Substitutions in a minibinder against a bacterial response regulatory domain

The target was a bacterial response regulatory domain-containing protein.

Target sequence: MSVVLIVEDNDKNMKLARDVLQAKGYSTLEAVTGEDGVRIAKEQCPDLVLMDIQLPGISGIDALKALRSDAQTAKIPVAALTASVTPTDRSQIAAAGFDAFLSKPINLKEFLETVKRLTEGERA

Starting binder sequence: MSKFKKMLRELLRKLDEEKLEIFLDNVYTYFEETDDEEELRENIAILLKVYVGDDADEFLEVAKKDPNPLKLFKEVFEEWKEKLKKRR

Co-folded model of the target and the binder:
């Protein structure tokens, strides 16, 4: 059973992601700040992190950098969630090293396809 | 009353109040923020399947054949949103 960590500060967005993933057989972990997301990822080693870019405290980009800097979490796939993307934002997200990018409101088909790809992975 | 609306109301009755509120809040966000009608229909269909489960399957086949399913979705969802307001 694949475990997905959801890092999201908005209660509605968190509940949607949780309910959709659990309905598809994923187990979920939840964090509402980037700092807690990094801590839980280190403690629980999820198979995927869904990371909101705009978070209270450190940003999703800073949280990704923290995950990549620690050997325990550096290889965990991380998908970015973002509400709006200018061309500059997309360049920054790509340069930061996210494994996928999903816009909000979440396109549920694309979301589920991306989660499946990253959790089942080219690793197998 | 069309078969579409009758079936949809029956599915919504299966949801407890908490799940119904989450479902309707997200559906209305999609109506407000999704410009592509095909994407909107797909999001609504996935949400129904997530919250209702396999019981949604027969209805989703009916919805695919309807020429204007988004209008009918909105009409039923508005009824349920008004019901929730009156209980408060």
């Amino acid at each position: 059973m694949s475990v997905v960590l959801i890092v999201e500060d908005n209660d509605k967005n968190m509940k949607l992601a949780r309910d959709v993933l659990q309905a598809k057989g994923y187990s979920t972990l939840e964090a509402v700040t980037g700092e807690d997301g990094v801590r839980i990822a280190k403690e629980q080693c999820p198979d995927l992190v869904l990371m909101d870019i705009q978070l209270p405290g450190i940003s999703g980009i800073d949280a990704l950098k923290a995950l990549r800097s620690d050997a325990q979490t550096a290889k965990i796939p991380v998908a970015a969630l973002t509400a709006s993307v200018t061309p500059t934002d997309r360049s920054q997200i790509a340069a930061a090293g996210f494994d996928a990018f999903l816009s909000k409101p979440i396109n549920l088909k694309e979301f589920l396809e991306t989660v499946k790809r990253l959790t089942e992975g080219e690793r197998a | 009353m069309s078969k579409f609306k009758k079936m949809l109301r029956e599915l919504l009755r299966k949801l407890d109040e908490e799940k119904l509120e989450i479902f309707l809040d997200n559906v209305y966000t999609y109506f407000e923020e999704t410009d592509d009608e095909e994407e909107l229909r797909e999001n609504i269909a996935i949400l129904l399947k997530v919250y209702v489960g396999d019981d949604a399957d027969e209805f989703l086949e009916v919805a695919k054949k309807d020429p204007n399913p988004l209008k009918l979705f909105k009409e039923v969802f508005e009824e349920w949103k008004e019901k929730l307001k009156k209980r408060r």

All structures and binding effects described here were computed, and confirming them would take experiments.

Design 1. Threonine 34 to isoleucine, with glutamate 42 to tyrosine, gave weaker computed binding. Binder position 34, in a loop, made no lasting target contact with either side chain. In the third helix, Glu42 had only grazed the target's Lys109, whereas Tyr42 packed against it. Losing a negative charge near that lysine may have outweighed the added packing, although neither substitution was tested alone.

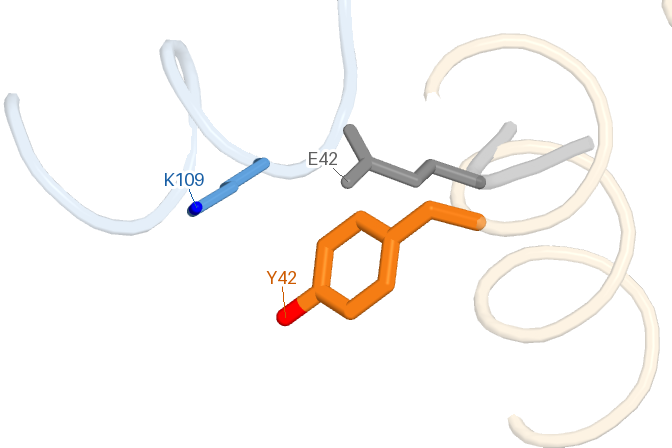
Glutamate 42 to tyrosine beside target Lys109, with the old side chain gray, the new one orange and target residues blue. Only one of the repeated predictions is pictured each time, with dashes for its possible hydrogen bonds; only those that persist from model to model count as bonds in the text.

Design 2. Edited by glutamate 33 to aspartate and glutamate 39 to isoleucine, the binder was predicted to bind less strongly. Asp33, in the second helix, still rested on the target's Pro105. In the third helix, Glu39 had packed against the target's Asn107, which Ile39 hardly reached. A branched hydrocarbon may be a poor partner for that polar loop residue.

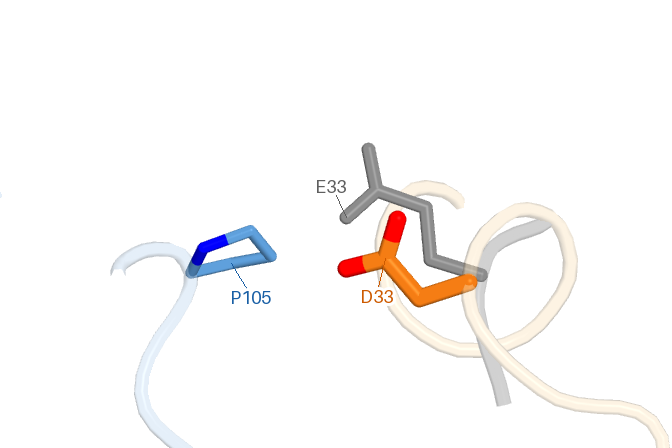
Glutamate 33 to aspartate near target Pro105, with the old binder laid onto the new pose.

Design 3. The leucine 47 to isoleucine substitution seemed to hurt predicted binding. Leu47, in the binder's third helix, had packed against the target's Leu108, and Ile47 touched both Leu108 and Leu16. The extra contact did not explain the decline. Possibly isoleucine, which branches closer to the backbone, fitted this hydrophobic site or the helix less comfortably.

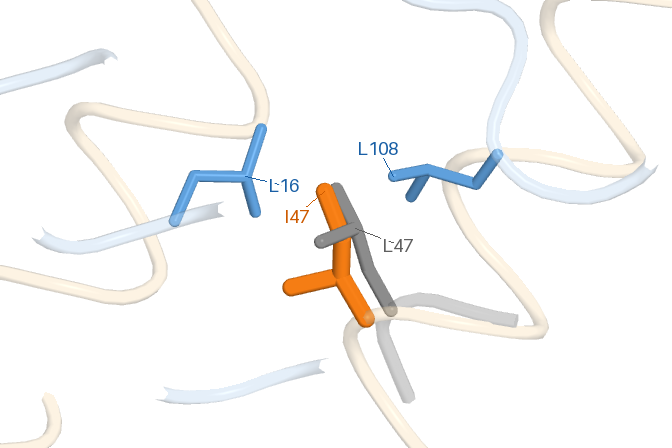
Leucine 47 to isoleucine with target Leu16 and Leu108.

Design 4. When threonine 29 to aspartate was introduced, predicted binding held roughly steady. Thr29, in the binder's second helix, had lain against the target's Pro105. Asp29 instead formed a salt bridge with the target's Lys12, while the binder's Asp25 lost its own bridge to that lysine. One charge pair apparently replaced another, and the starting binder remained the running best.

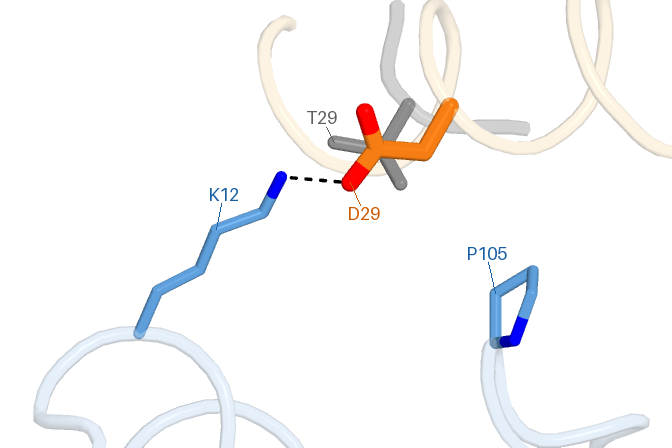
Threonine 29 to aspartate with target Lys12 and Pro105.

Design 5. The valine 52 to glycine variant had a higher predicted affinity than the running best. Neither residue at this position in the binder's third helix contacted the target consistently, so direct contacts did not account for the gain. Glycine may have let the neighboring Val50 and Tyr51 settle differently. The substitution was carried forward.

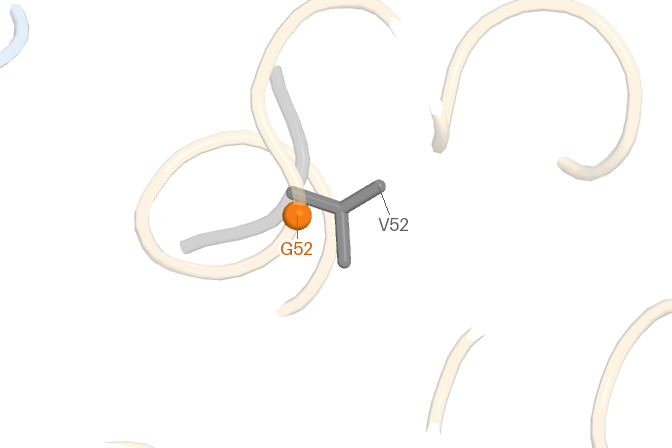
Valine 52 to glycine, with no target residue close enough to be drawn.

Design 6. With valine 50 to glutamine and tyrosine 51 to lysine in place, the binder fell far short of the running best in predicted binding. In its third helix, Val50 had packed against the target's Asp19, Val20 and Ala23, and Tyr51 had both packed against and hydrogen-bonded to Asp19. The variant could not be placed reliably on the target. Although lysine could in principle pair with Asp19, two flexible polar side chains probably could not replace the valine and the aromatic ring.

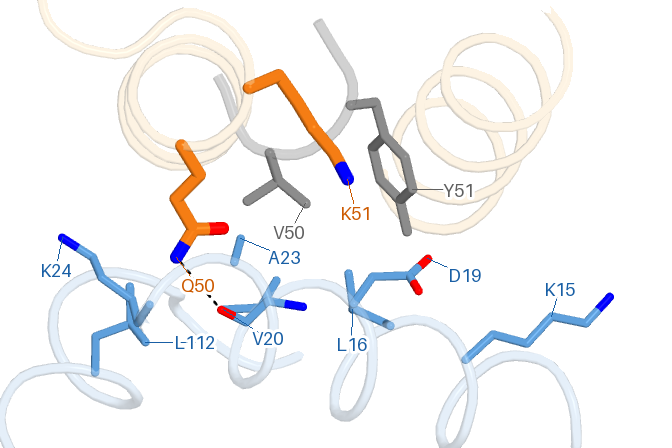
Valine 50 to glutamine and tyrosine 51 to lysine, with target residues including Asp19, Val20 and Ala23.

Design 7. Computed binding was much weaker for glutamate 42 to tryptophan with isoleucine 46 to tyrosine, both in the third helix. In the running best, Glu42 formed a salt bridge with the target's Lys109, and Ile46 packed against Leu108 and Lys109. Trp42 touched those two residues but could form no salt bridge, while Tyr46 reached the target's Val20, Lys24, Leu108 and Leu112. The binder's Tyr30 lost contact with Leu108, and its Val50 with Ala23, suggesting that the large rings disturbed the surrounding fit.

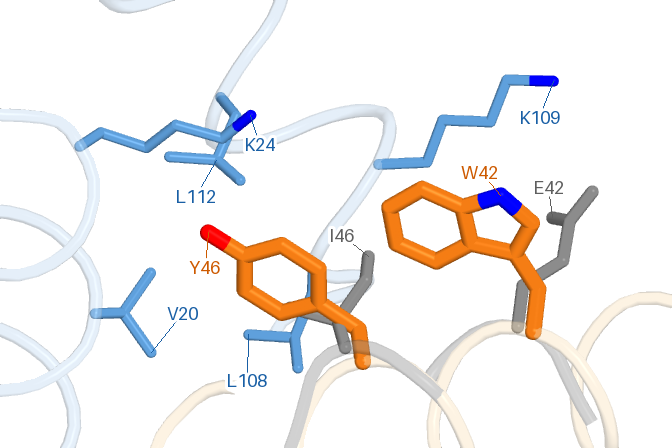
Isoleucine 46 to tyrosine and glutamate 42 to tryptophan, with target Val20, Lys24, Leu108, Lys109 and Leu112.

Design 8. Given glutamate 42 to arginine and tyrosine 51 to serine, the binder was expected to bind far less strongly. No dependable binding arrangement emerged. Arginine put a positive charge where Glu42 had paired with the target's Lys109, and serine lacked the ring and reach with which Tyr51 had engaged the target's Asp19. Either could have been responsible.

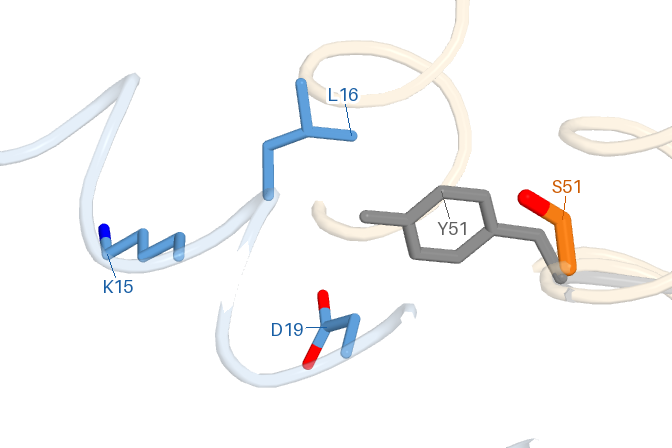
Tyrosine 51 to serine near target Lys15, Leu16 and Asp19, with the variant laid onto the earlier design's pose.

Design 9. Glutamate 42 to lysine, combined with asparagine 43 to tyrosine, appeared to hurt predicted binding severely. The binder's position on the target was again uncertain. Besides reversing the charge facing the target's Lys109, the pair removed the third-helix amide of Asn43, which had hydrogen-bonded to the backbone of the target's Leu108. A bulky tyrosine was unlikely to reproduce that close-range bond.

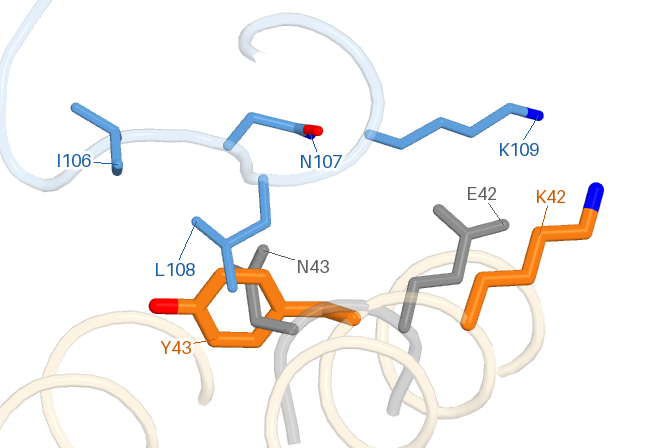
Asparagine 43 to tyrosine and glutamate 42 to lysine, with target Ile106, Asn107, Leu108 and Lys109.

Design 10. When aspartate 25 to serine and leucine 47 to alanine entered the running best, predicted binding declined sharply. Asp25, in the second helix, had packed against the target's Lys12 and formed a salt bridge with it, and Leu47 had packed against the target's Leu108. Both smaller replacements only brushed those partners. New contacts elsewhere, including a hydrogen bond from the binder's Asn43 to the target's Asn107, apparently did not compensate.

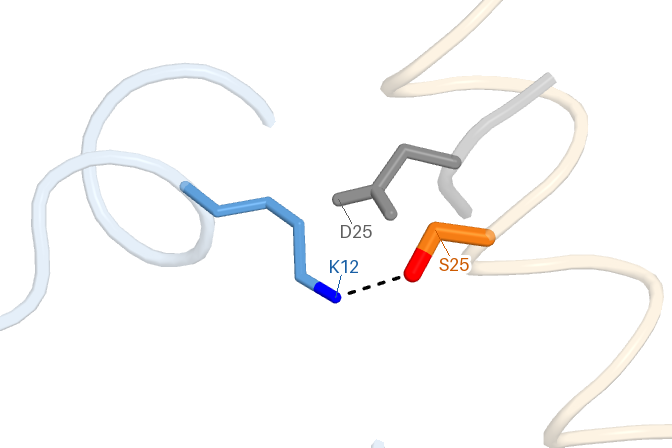
Aspartate 25 to serine beside target Lys12.

Design 11. For isoleucine 22 to phenylalanine with threonine 34 to valine, predicted affinity was higher than for the running best. Ile22, in the second helix, had packed only against the target's Lys15, whereas Phe22 spread across Lys12, Lys15 and Leu16. A flat ring suits a surface of leucine and the hydrocarbon stems of lysines. Val34 made slight contact with the target's Pro105, and the binder's Glu42 gained packing against Lys109. The ring was a plausible contributor but was not tested alone, and both substitutions were carried forward.

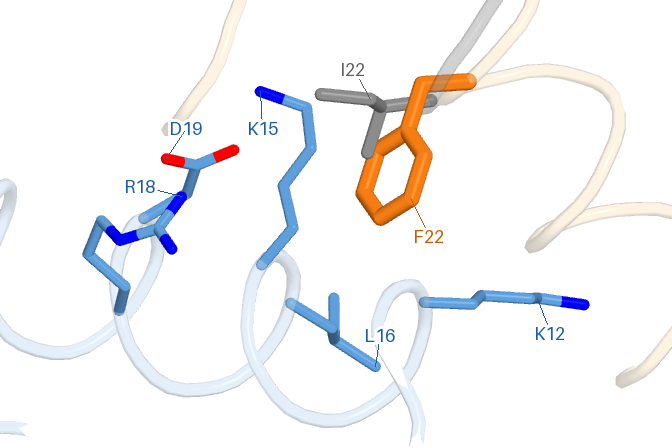
Isoleucine 22 to phenylalanine, with target residues including Lys12, Lys15 and Leu16.

Design 12. Carrying phenylalanine 22 to tyrosine and glutamate 33 to valine, the binder was predicted to underperform the running best. Tyr22 kept the ring's packing partners and added hydrogen bonds to the backbone of the target's Lys12 and Leu16, while Val33 still lay against Pro105. However, the binder's Asn26 lost contact with Leu16, and its Tyr30 with Pro105. The new bonds may have come at the expense of the second helix's overall fit.

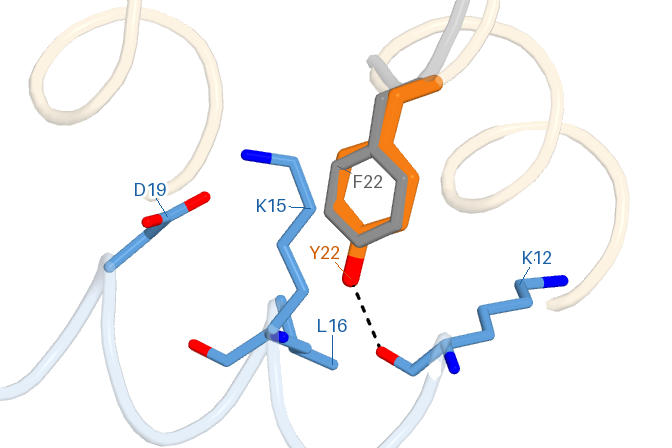
Phenylalanine 22 to tyrosine with target Lys12, Lys15, Leu16 and Asp19.

Design 13. Phenylalanine 22 to tryptophan with threonine 29 to valine yielded weaker computed binding. Trp22 covered the same target residues as Phe22. In the running best, Thr29 hydrogen-bonded to the target's Lys12; Val29, lacking a hydroxyl, merely skimmed Pro105. The binder also lost the Asp25 salt bridge to Lys12 and the Asn26 contact with Leu16, so either the larger ring or the missing hydroxyl may have loosened this patch.

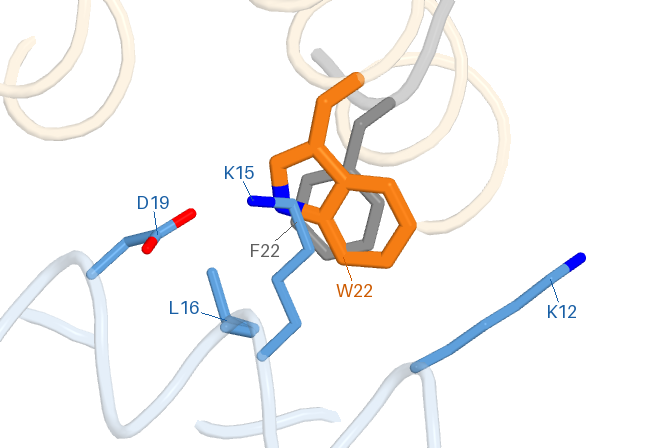
Phenylalanine 22 to tryptophan with target Lys12, Lys15, Leu16 and Asp19.

Design 14. Edited by aspartate 25 to glutamate and glutamate 33 to alanine, the binder was predicted to bind about as strongly as the running best. Glu25 preserved the salt bridge to the target's Lys12, although the hydrogen bond from the binder's Thr29 disappeared. Ala33 still touched the target's Pro105, suggesting that this contact needed neither length nor charge. The pair was not kept.

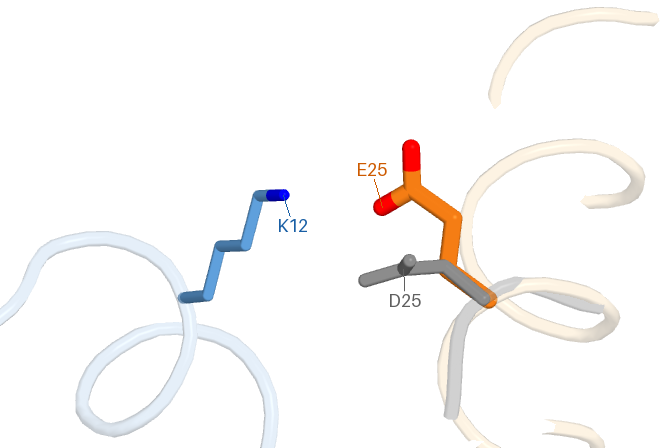
Aspartate 25 to glutamate beside target Lys12.

Design 15. Methionine 1 to serine, together with arginine 87 to leucine, seemed to help predicted binding. These positions lay at the binder's ends, in the opening loop and the fifth helix, and neither had a persistent target contact before or after. The interface contacts therefore offered no explanation. Both substitutions were carried forward.

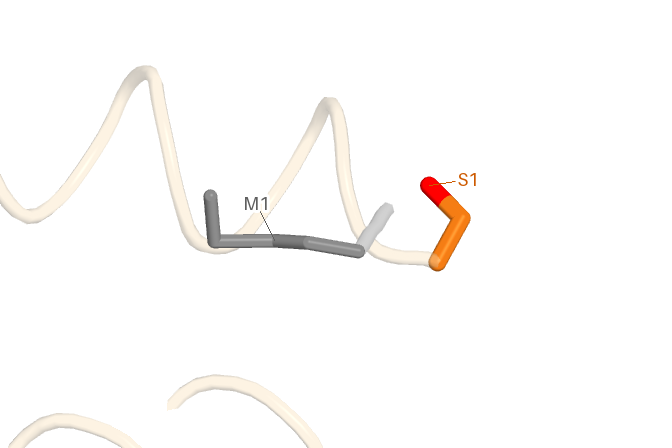
Methionine 1 to serine, with the old binder laid onto the new pose and no target residue close enough to be drawn.

Design 16. On introduction of asparagine 26 to valine and arginine 41 to methionine, predicted binding stayed about level. Val26, in the second helix, packed against the target's Leu16 as Asn26 had, so the amide seemed dispensable there. Position 41, in the third helix, made no sustained target contact in either form. The running best was unchanged.

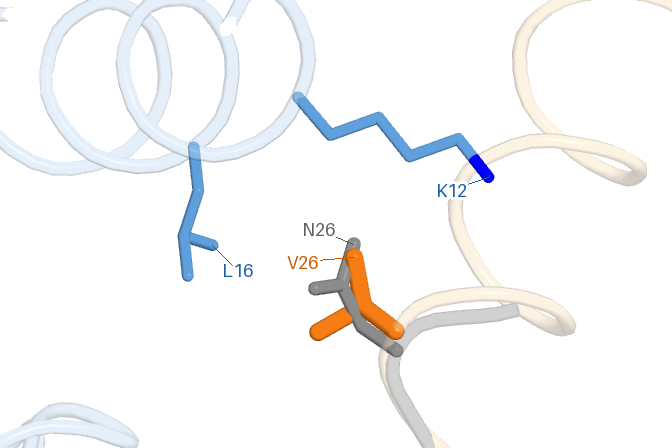
Asparagine 26 to valine with target Lys12 and Leu16.

Design 17. Made alone, phenylalanine 22 to tryptophan left predicted affinity lower than that of the running best. Trp22 packed against the target's Lys12 and Lys15 but no longer against Leu16, although the binder's Ile46 gained contact with the target's Leu112. As in designs 12 and 13, the binder's Asn26 also lost Leu16, suggesting that rings larger than phenylalanine disrupted the neighboring packing.

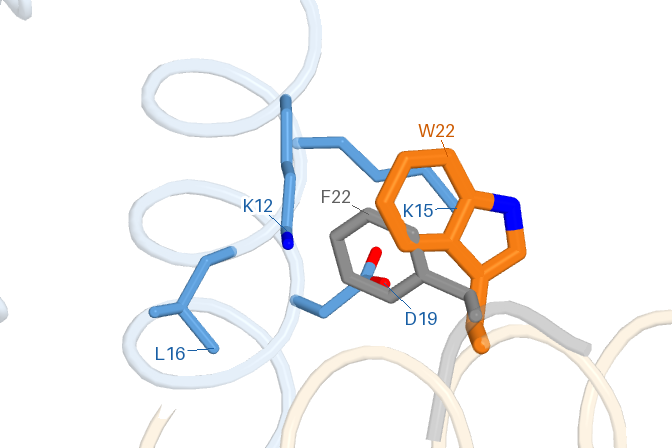
Phenylalanine 22 to tryptophan, as a single substitution, with target Lys12, Lys15, Leu16 and Asp19.

The best binder overall was design 15, which was predicted to bind far better than the starting binder and had a confidently modelled interface. It carried methionine 1 to serine, isoleucine 22 to phenylalanine, threonine 34 to valine, valine 52 to glycine and arginine 87 to leucine.

Final binder sequence: SSKFKKMLRELLRKLDEEKLEFFLDNVYTYFEEVDDEEELRENIAILLKVYGGDDADEFLEVAKKDPNPLKLFKEVFEEWKEKLKKLR

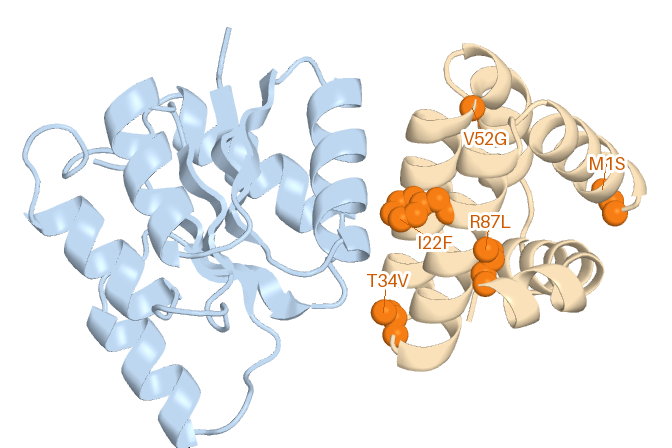
The final complex, with the target pale blue, the binder pale orange and side chains that differ from the start shown as orange spheres.

The predictions favored a binder whose second and third helices covered the target's hydrophobic patches and met the flanking lysines with acidic side chains. On the second helix, this meant phenylalanine at 22 against the target's Lys12, Lys15 and Leu16, aspartate or glutamate at 25 and a polar residue at 29 facing Lys12. Tyr30, never varied, bonded to the backbone of the target's Ile106. Position 26 accepted valine, and 33 accepted alanine.

On the third helix, the favored binder kept Glu39 by the target's Asn107, Glu42 opposite Lys109, Asn43 bonded to the Leu108 backbone, and the aliphatic Ile46 and Leu47 against Leu108. Val50 covered the target's Asp19, Val20 and Ala23, and Tyr51 bonded to Asp19, with glycine preferred to valine at 52. Most of these preferences were inferred from paired substitutions.

The predictions disfavored tyrosine or tryptophan at 22, isoleucine at 47, and combinations that put positive charge at 42, bulky rings at 42, 43 or 46, flexible polar residues at 50 and 51, or small side chains at 25, 47 or 51. Added contacts tended not to help when they displaced existing ones.